Biochemist: A loop histidine, flanked by phenylalanine and threonine, marks the site on our target, a DUF1508 domain-containing protein from Chitinophaga.

The target sequence is: MCKFVIKTGKHHQLFFDLKTDDGTVLITSDAFHTKAACNSGIEALKAVARDDNKFERMKAATEHYYFTVKGSNGKQIAKSVLFPTPAERNAAIKSIEAEAHDAAVVEE

The starting minibinder, 70 residues long, is: SREEAAKERLYQLFLRFRKQHRGEFPDDEEALDRFAEAMASPESLAKLGMTALELNSYMGDLMERVMANQ

Predicted starting complex, target first:
Amino acid sequence: MCKFVIKTGKHHQLFFDLKTDDGTVLITSDAFHTKAACNSGIEALKAVARDDNKFERMKAATEHYYFTVKGSNGKQIAKSVLFPTPAERNAAIKSIEAEAHDAAVVEE
Amino acid sequence: SREEAAKERLYQLFLRFRKQHRGEFPDDEEALDRFAEAMASPESLAKLGMTALELNSYMGDLMERVMANQ
């Protein structure tokens, strides 16, 4: 079961990670300037998480693979970590599609 | 454009905020952080006609503009 974890970075900026139960990070957000924006980003991701068409599968220049998630408005919400294979990237997407909508939100 | 007008409005609001709170913050970086949270309230967002995510995007540009002028 995955969960969203809100973290505070430098200069009071906020981020969220989407993590698996074993602590593996699948997605890390860009910085938000406010908690309201960070929470809105989480809700936007939850709203589209079951829609495979919102996941764009990408390849990085050095034989690494990742995906991005598009919101209902077509804009990118978040970007995954790098995976060494397409199979691992695709398995992460499937887990998110199954679990993220109902994932808990915790603050660190 | 509507976006550019919103950014300019936020810049002017920040300048007013900074003047009103003169001496309360050690630097503009702290003032910007406090301004961002103040503007993110439901009342302020409604008055601005923008969502929390729209404000967040415009705050990035505002911070760059303010810090570049130091």

How do they meet?

Structural biologist: Binder helices 2 and 4 lie against that histidine, His33, the surrounding target loops and an adjoining helix. All structures and binding outcomes here are computed predictions, not measurements.

Biochemist: The first round changes binder Ser57 to Asp, on helix 4. The serine has no lasting contact with the target. What happens?

Structural biologist: It is a predicted gain. Asp57 forms a salt bridge with target Lys75, and that charge pairing probably explains it. This variant becomes the parent, the best design so far, on which further replacements build.

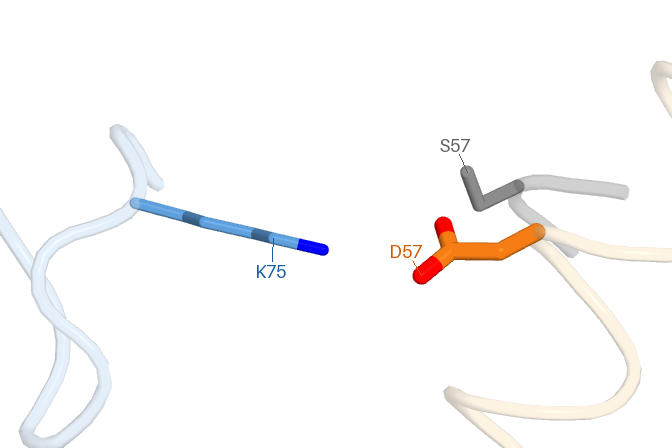
Ser57 to Asp beside target Lys75, with the old side chain gray, the new one orange and target residues blue. These views use one predicted model apiece and draw its polar contacts as dashes; only those that persist from model to model count as bonds in the text.

Biochemist: On helix 2, Ala36 just grazes target Thr34. What about Ala36 to His?

Structural biologist: It comes out far behind the parent in the prediction, with no reliable placement on the target. The ring may need more room than is available.

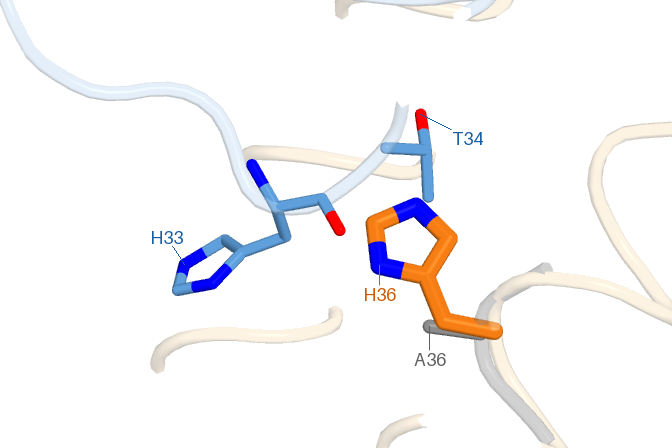
Ala36 to His, overlaid on the parent's pose, with target His33 and Thr34.

Biochemist: Binder Glu37 rests against target Thr34 and hydrogen-bonds to the backbone of target Lys35. How does Glu37 to Pro fare?

Structural biologist: A large predicted loss follows, and the docking becomes uncertain. Proline cannot make that side-chain bond and probably distorts helix 2.

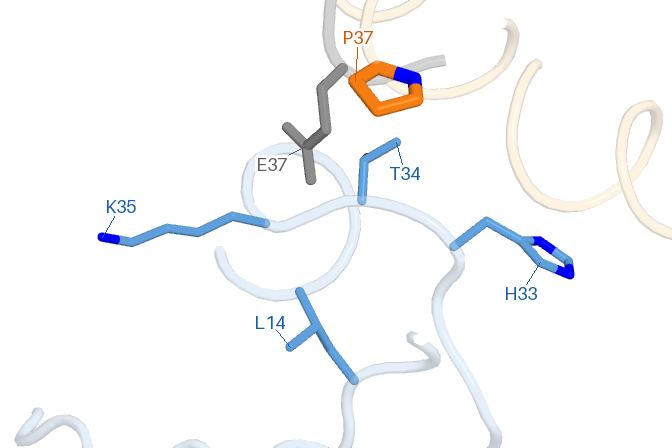
Glu37 to Pro with target Leu14, His33, Thr34 and Lys35.

Biochemist: One turn along, binder Ala40 also touches target Thr34. And Ala40 to Met?

Structural biologist: That is far inferior by the score. No convincing complex emerges, perhaps because a long side chain crowds a spot that suits a methyl group.

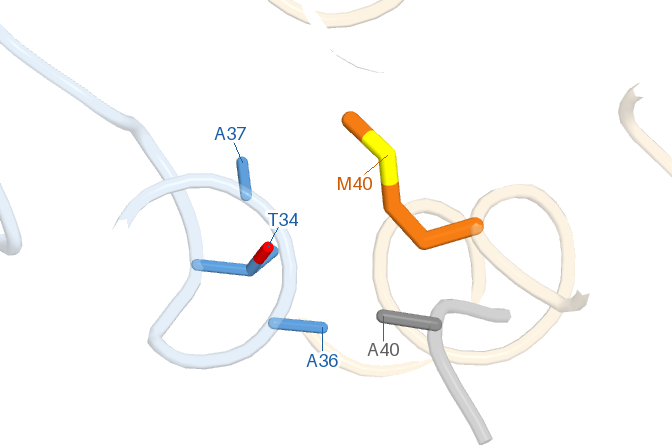
Ala40 to Met with target Thr34, Ala36 and Ala37.

Biochemist: Leu53, on helix 4, nestles against target Phe32, Ala37 and Ser40. What does Leu53 to Lys do?

Structural biologist: The prediction puts it far behind, without a settled pose. Burying a charge against this largely nonpolar patch is likely costly.

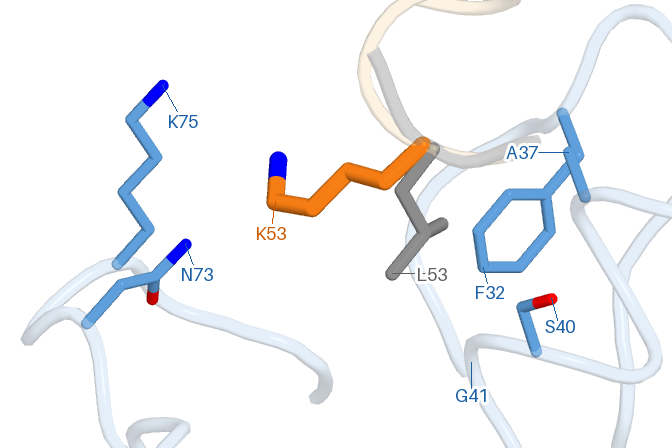
Leu53 to Lys, overlaid on the parent's pose, with target Phe32, Ala37, Ser40 and Lys75.

Biochemist: Binder Asn56 touches target Phe32 and Ala37 and hydrogen-bonds to the backbone of target His33. What comes of Asn56 to Ser?

Structural biologist: It brings a large predicted loss, leaving the binder's position unclear. Serine is polar too, but probably too short to supply both the bond and the packing.

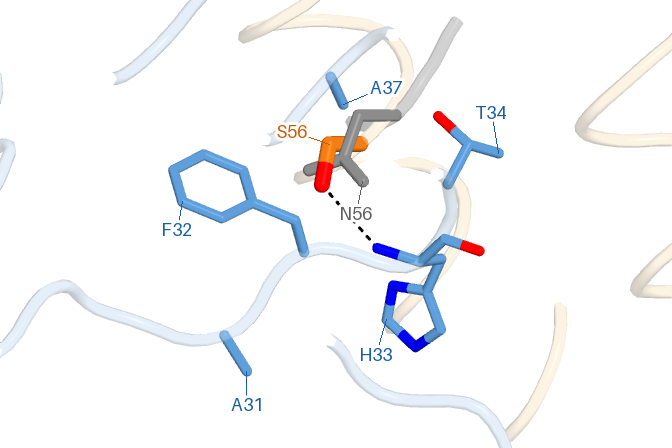
Asn56 to Ser with target Phe32, His33 and Ala37.

Biochemist: Back to the alanine against target Thr34: what about Ala40 to Trp?

Structural biologist: By the score it is far inferior, and it yields no dependable complex. As with methionine, the likely trouble is bulk.

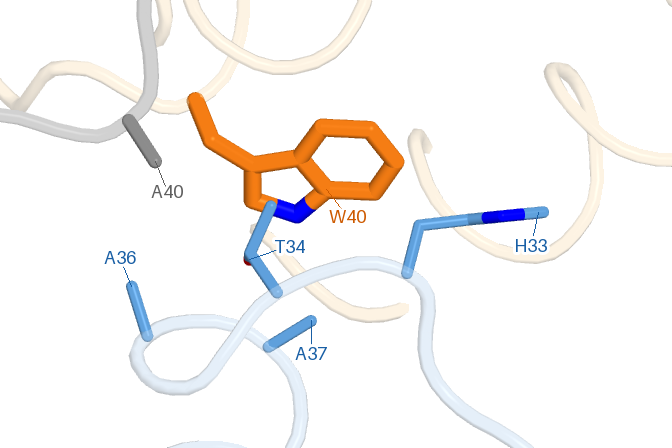
Ala40 to Trp with target His33, Thr34, Ala36 and Ala37.

Biochemist: This round takes Glu37 to Gln, where the glutamate meets target Thr34 and the Lys35 backbone. The result?

Structural biologist: It comes out behind in the prediction. Gln37 only brushes Thr34 and loses the backbone bond, though binder Glu30 gains a hydrogen bond to target His12. A carboxylate may better suit the backbone NH groups exposed where the target helix begins.

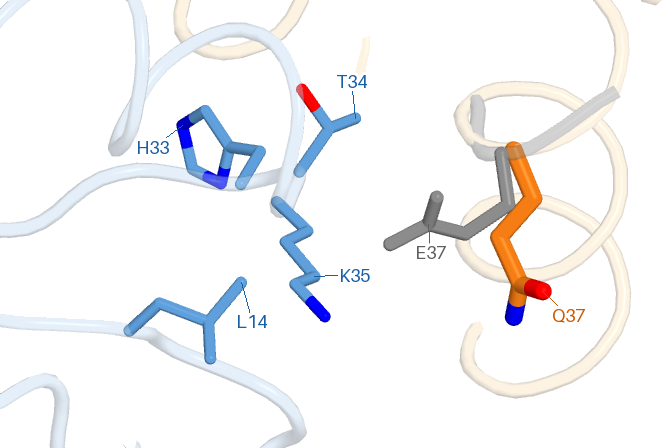
Glu37 to Gln with target Leu14, His33, Thr34 and Lys35.

Biochemist: And Glu37 to Arg, starting from those same glutamate contacts?

Structural biologist: The predicted loss is large, with no trustworthy pose. A long, positive side chain seems poorly matched to the partially positive start of a helix.

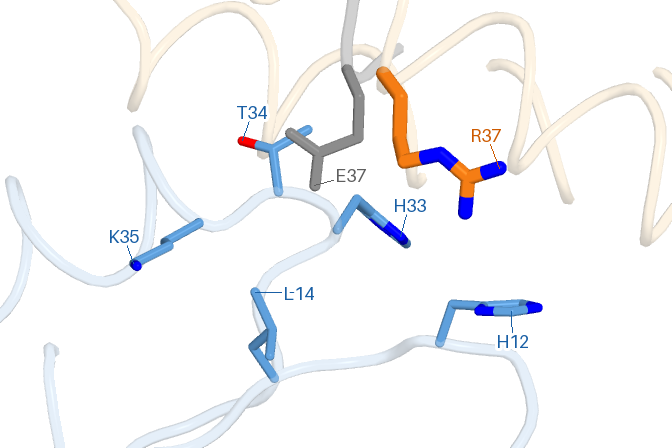
Glu37 to Arg with target His12, Thr34 and Lys35.

Biochemist: Ala52, on helix 4, sits against target Ala36. How does Ala52 to Gln compare?

Structural biologist: It falls far behind in the prediction and cannot be placed with confidence. The two alanines presumably allow a close approach that glutamine obstructs.

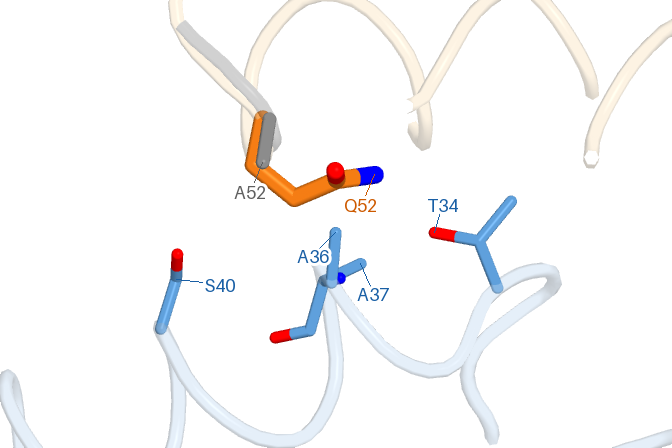
Ala52 to Gln, overlaid on the parent's pose, with target Thr34, Ala36, Ala37 and Ser40.

Biochemist: Asp33, on helix 2, leans on target His12. What follows from Asp33 to Leu?

Structural biologist: A predicted loss. Leu33 still touches His12, but binder Glu37 loses its contacts with target Thr34 and the Lys35 backbone. The cost may therefore be indirect, arising a turn away from the replacement.

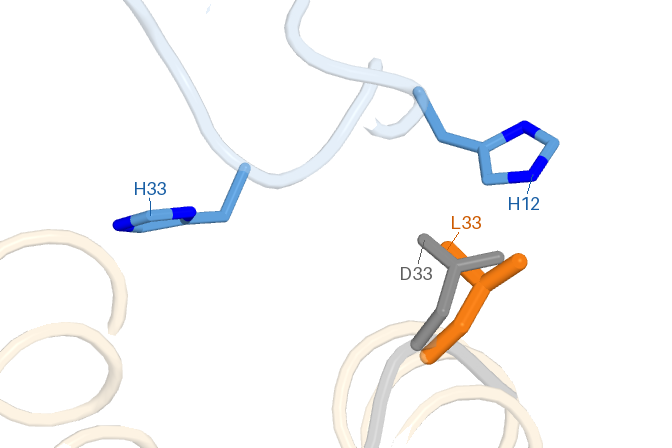
Asp33 to Leu with target His12 and His33.

Biochemist: Met63, on helix 4, lies against target His33. What about Met63 to Tyr?

Structural biologist: It comes out ahead in the prediction, so Tyr63 joins Asp57 in the parent. The partner is still His33, whose flat ring may fit better against an aromatic side chain than against flexible methionine.

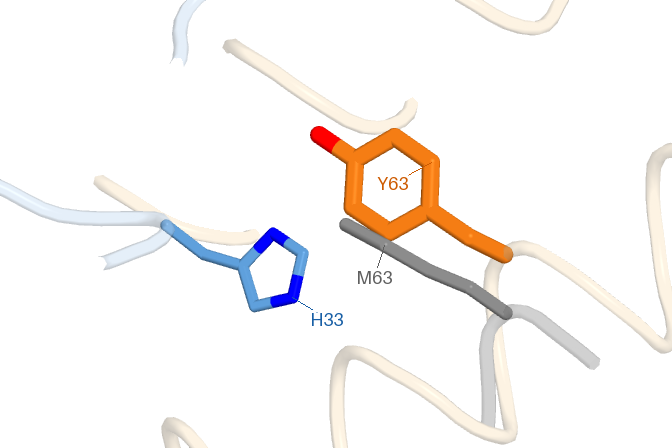
Met63 to Tyr with target His33.

Biochemist: Returning to the leucine against target Phe32, Ala37 and Ser40, how does Leu53 to Gln do?

Structural biologist: It is far inferior by the score, with no clear docking arrangement. Since neutral glutamine suffers as lysine does, the shared problem is probably lost hydrophobic packing.

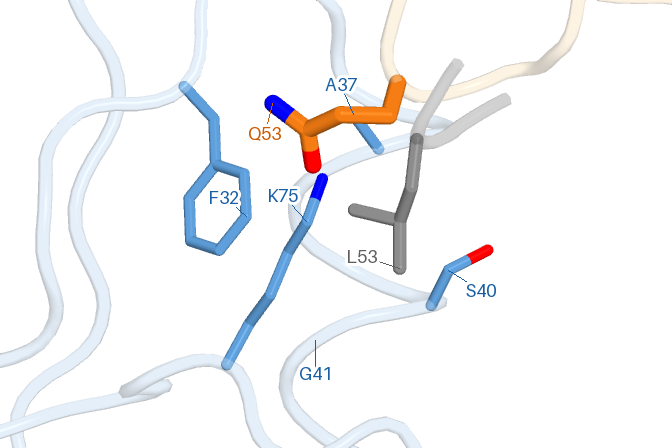
Leu53 to Gln with target Phe32, Ala37 and Ser40.

Biochemist: And Ala52 to Val, at the contact with target Ala36?

Structural biologist: That gives a large predicted loss. Val52 touches both target Ala36 and Ala37, but binder Asp33 loses contact with target His12. Even modest extra bulk may shift the binder, so an added contact need not help.

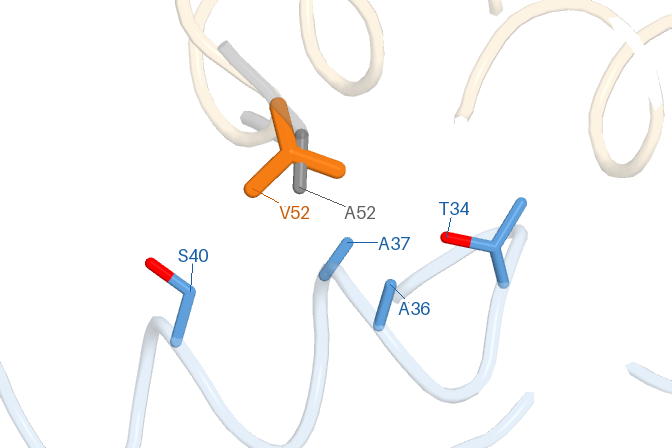
Ala52 to Val with target Thr34, Ala36, Ala37 and Ser40.

Biochemist: Phe17, on binder helix 1, makes no consistent target contact. What does Phe17 to Tyr bring?

Structural biologist: It is superior by the score and becomes the parent. Tyr17 has no consistent target contact either, so the contacts do not explain the gain.

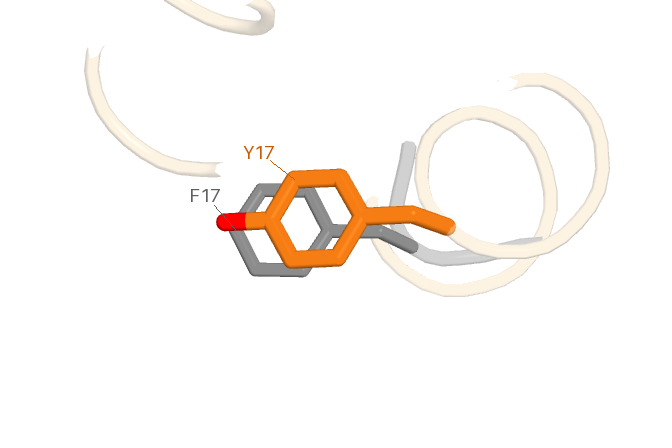
Phe17 to Tyr, with no target residue close enough to draw.

Biochemist: Binder Asp57 holds the salt bridge to target Lys75. What happens with Asp57 to Gln?

Structural biologist: The prediction places it far behind, with no secure pose, so Asp57 stays. Losing the charge pair probably contributes, but may not be the whole story, since the starting design docks with neutral serine there.

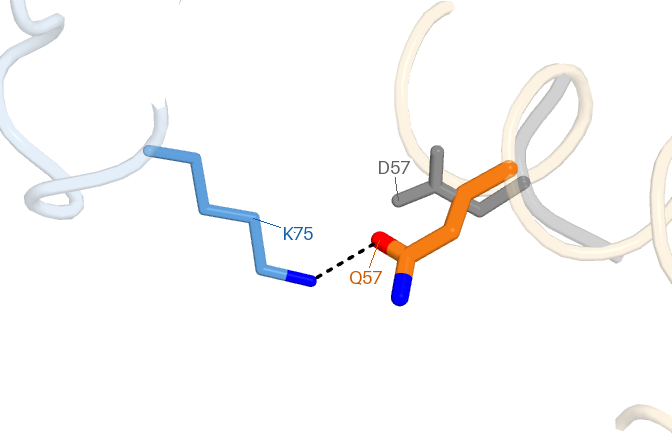
Asp57 to Gln with target Lys75.

Biochemist: Which design ranks highest overall?

Structural biologist: The one combining Ser57 to Asp, Met63 to Tyr and Phe17 to Tyr. It comes out far ahead of the start in the prediction, and its interface is modelled with confidence.

Its sequence is: SREEAAKERLYQLFLRYRKQHRGEFPDDEEALDRFAEAMASPESLAKLGMTALELNDYMGDLYERVMANQ

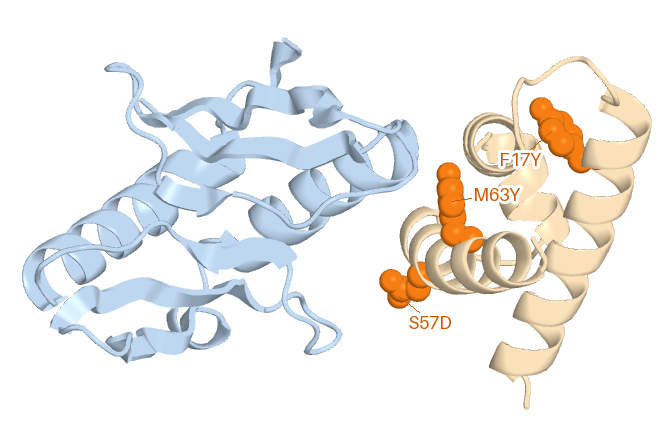
The whole final complex, with the target pale blue, the binder pale orange and side chains that differ from the start as orange spheres.

Biochemist: So what does this target want from a binder?

Structural biologist: On binder helix 4, the predictions favor hydrophobic Leu53 against target Phe32, Ala37 and Ser40, the amide of Asn56 reaching the target His33 backbone, and negative Asp57 opposite target Lys75. Binder Met59 and aromatic Tyr63 both rest against that histidine.

On helix 2, they favor acidic Glu37, which meets target His12, Thr34 and the Lys35 backbone, while binder Asp33 and Arg34 also engage His12. Away from the interface, tyrosine is preferred to phenylalanine at binder position 17.

They also favor small side chains at binder positions 36, 40 and 52, where alanine outranks every larger residue tried. The changes to avoid are bulk at those close approaches, polar residues at 53, a shorter side chain at 56, and loss of the acidic groups at 33, 37 or 57.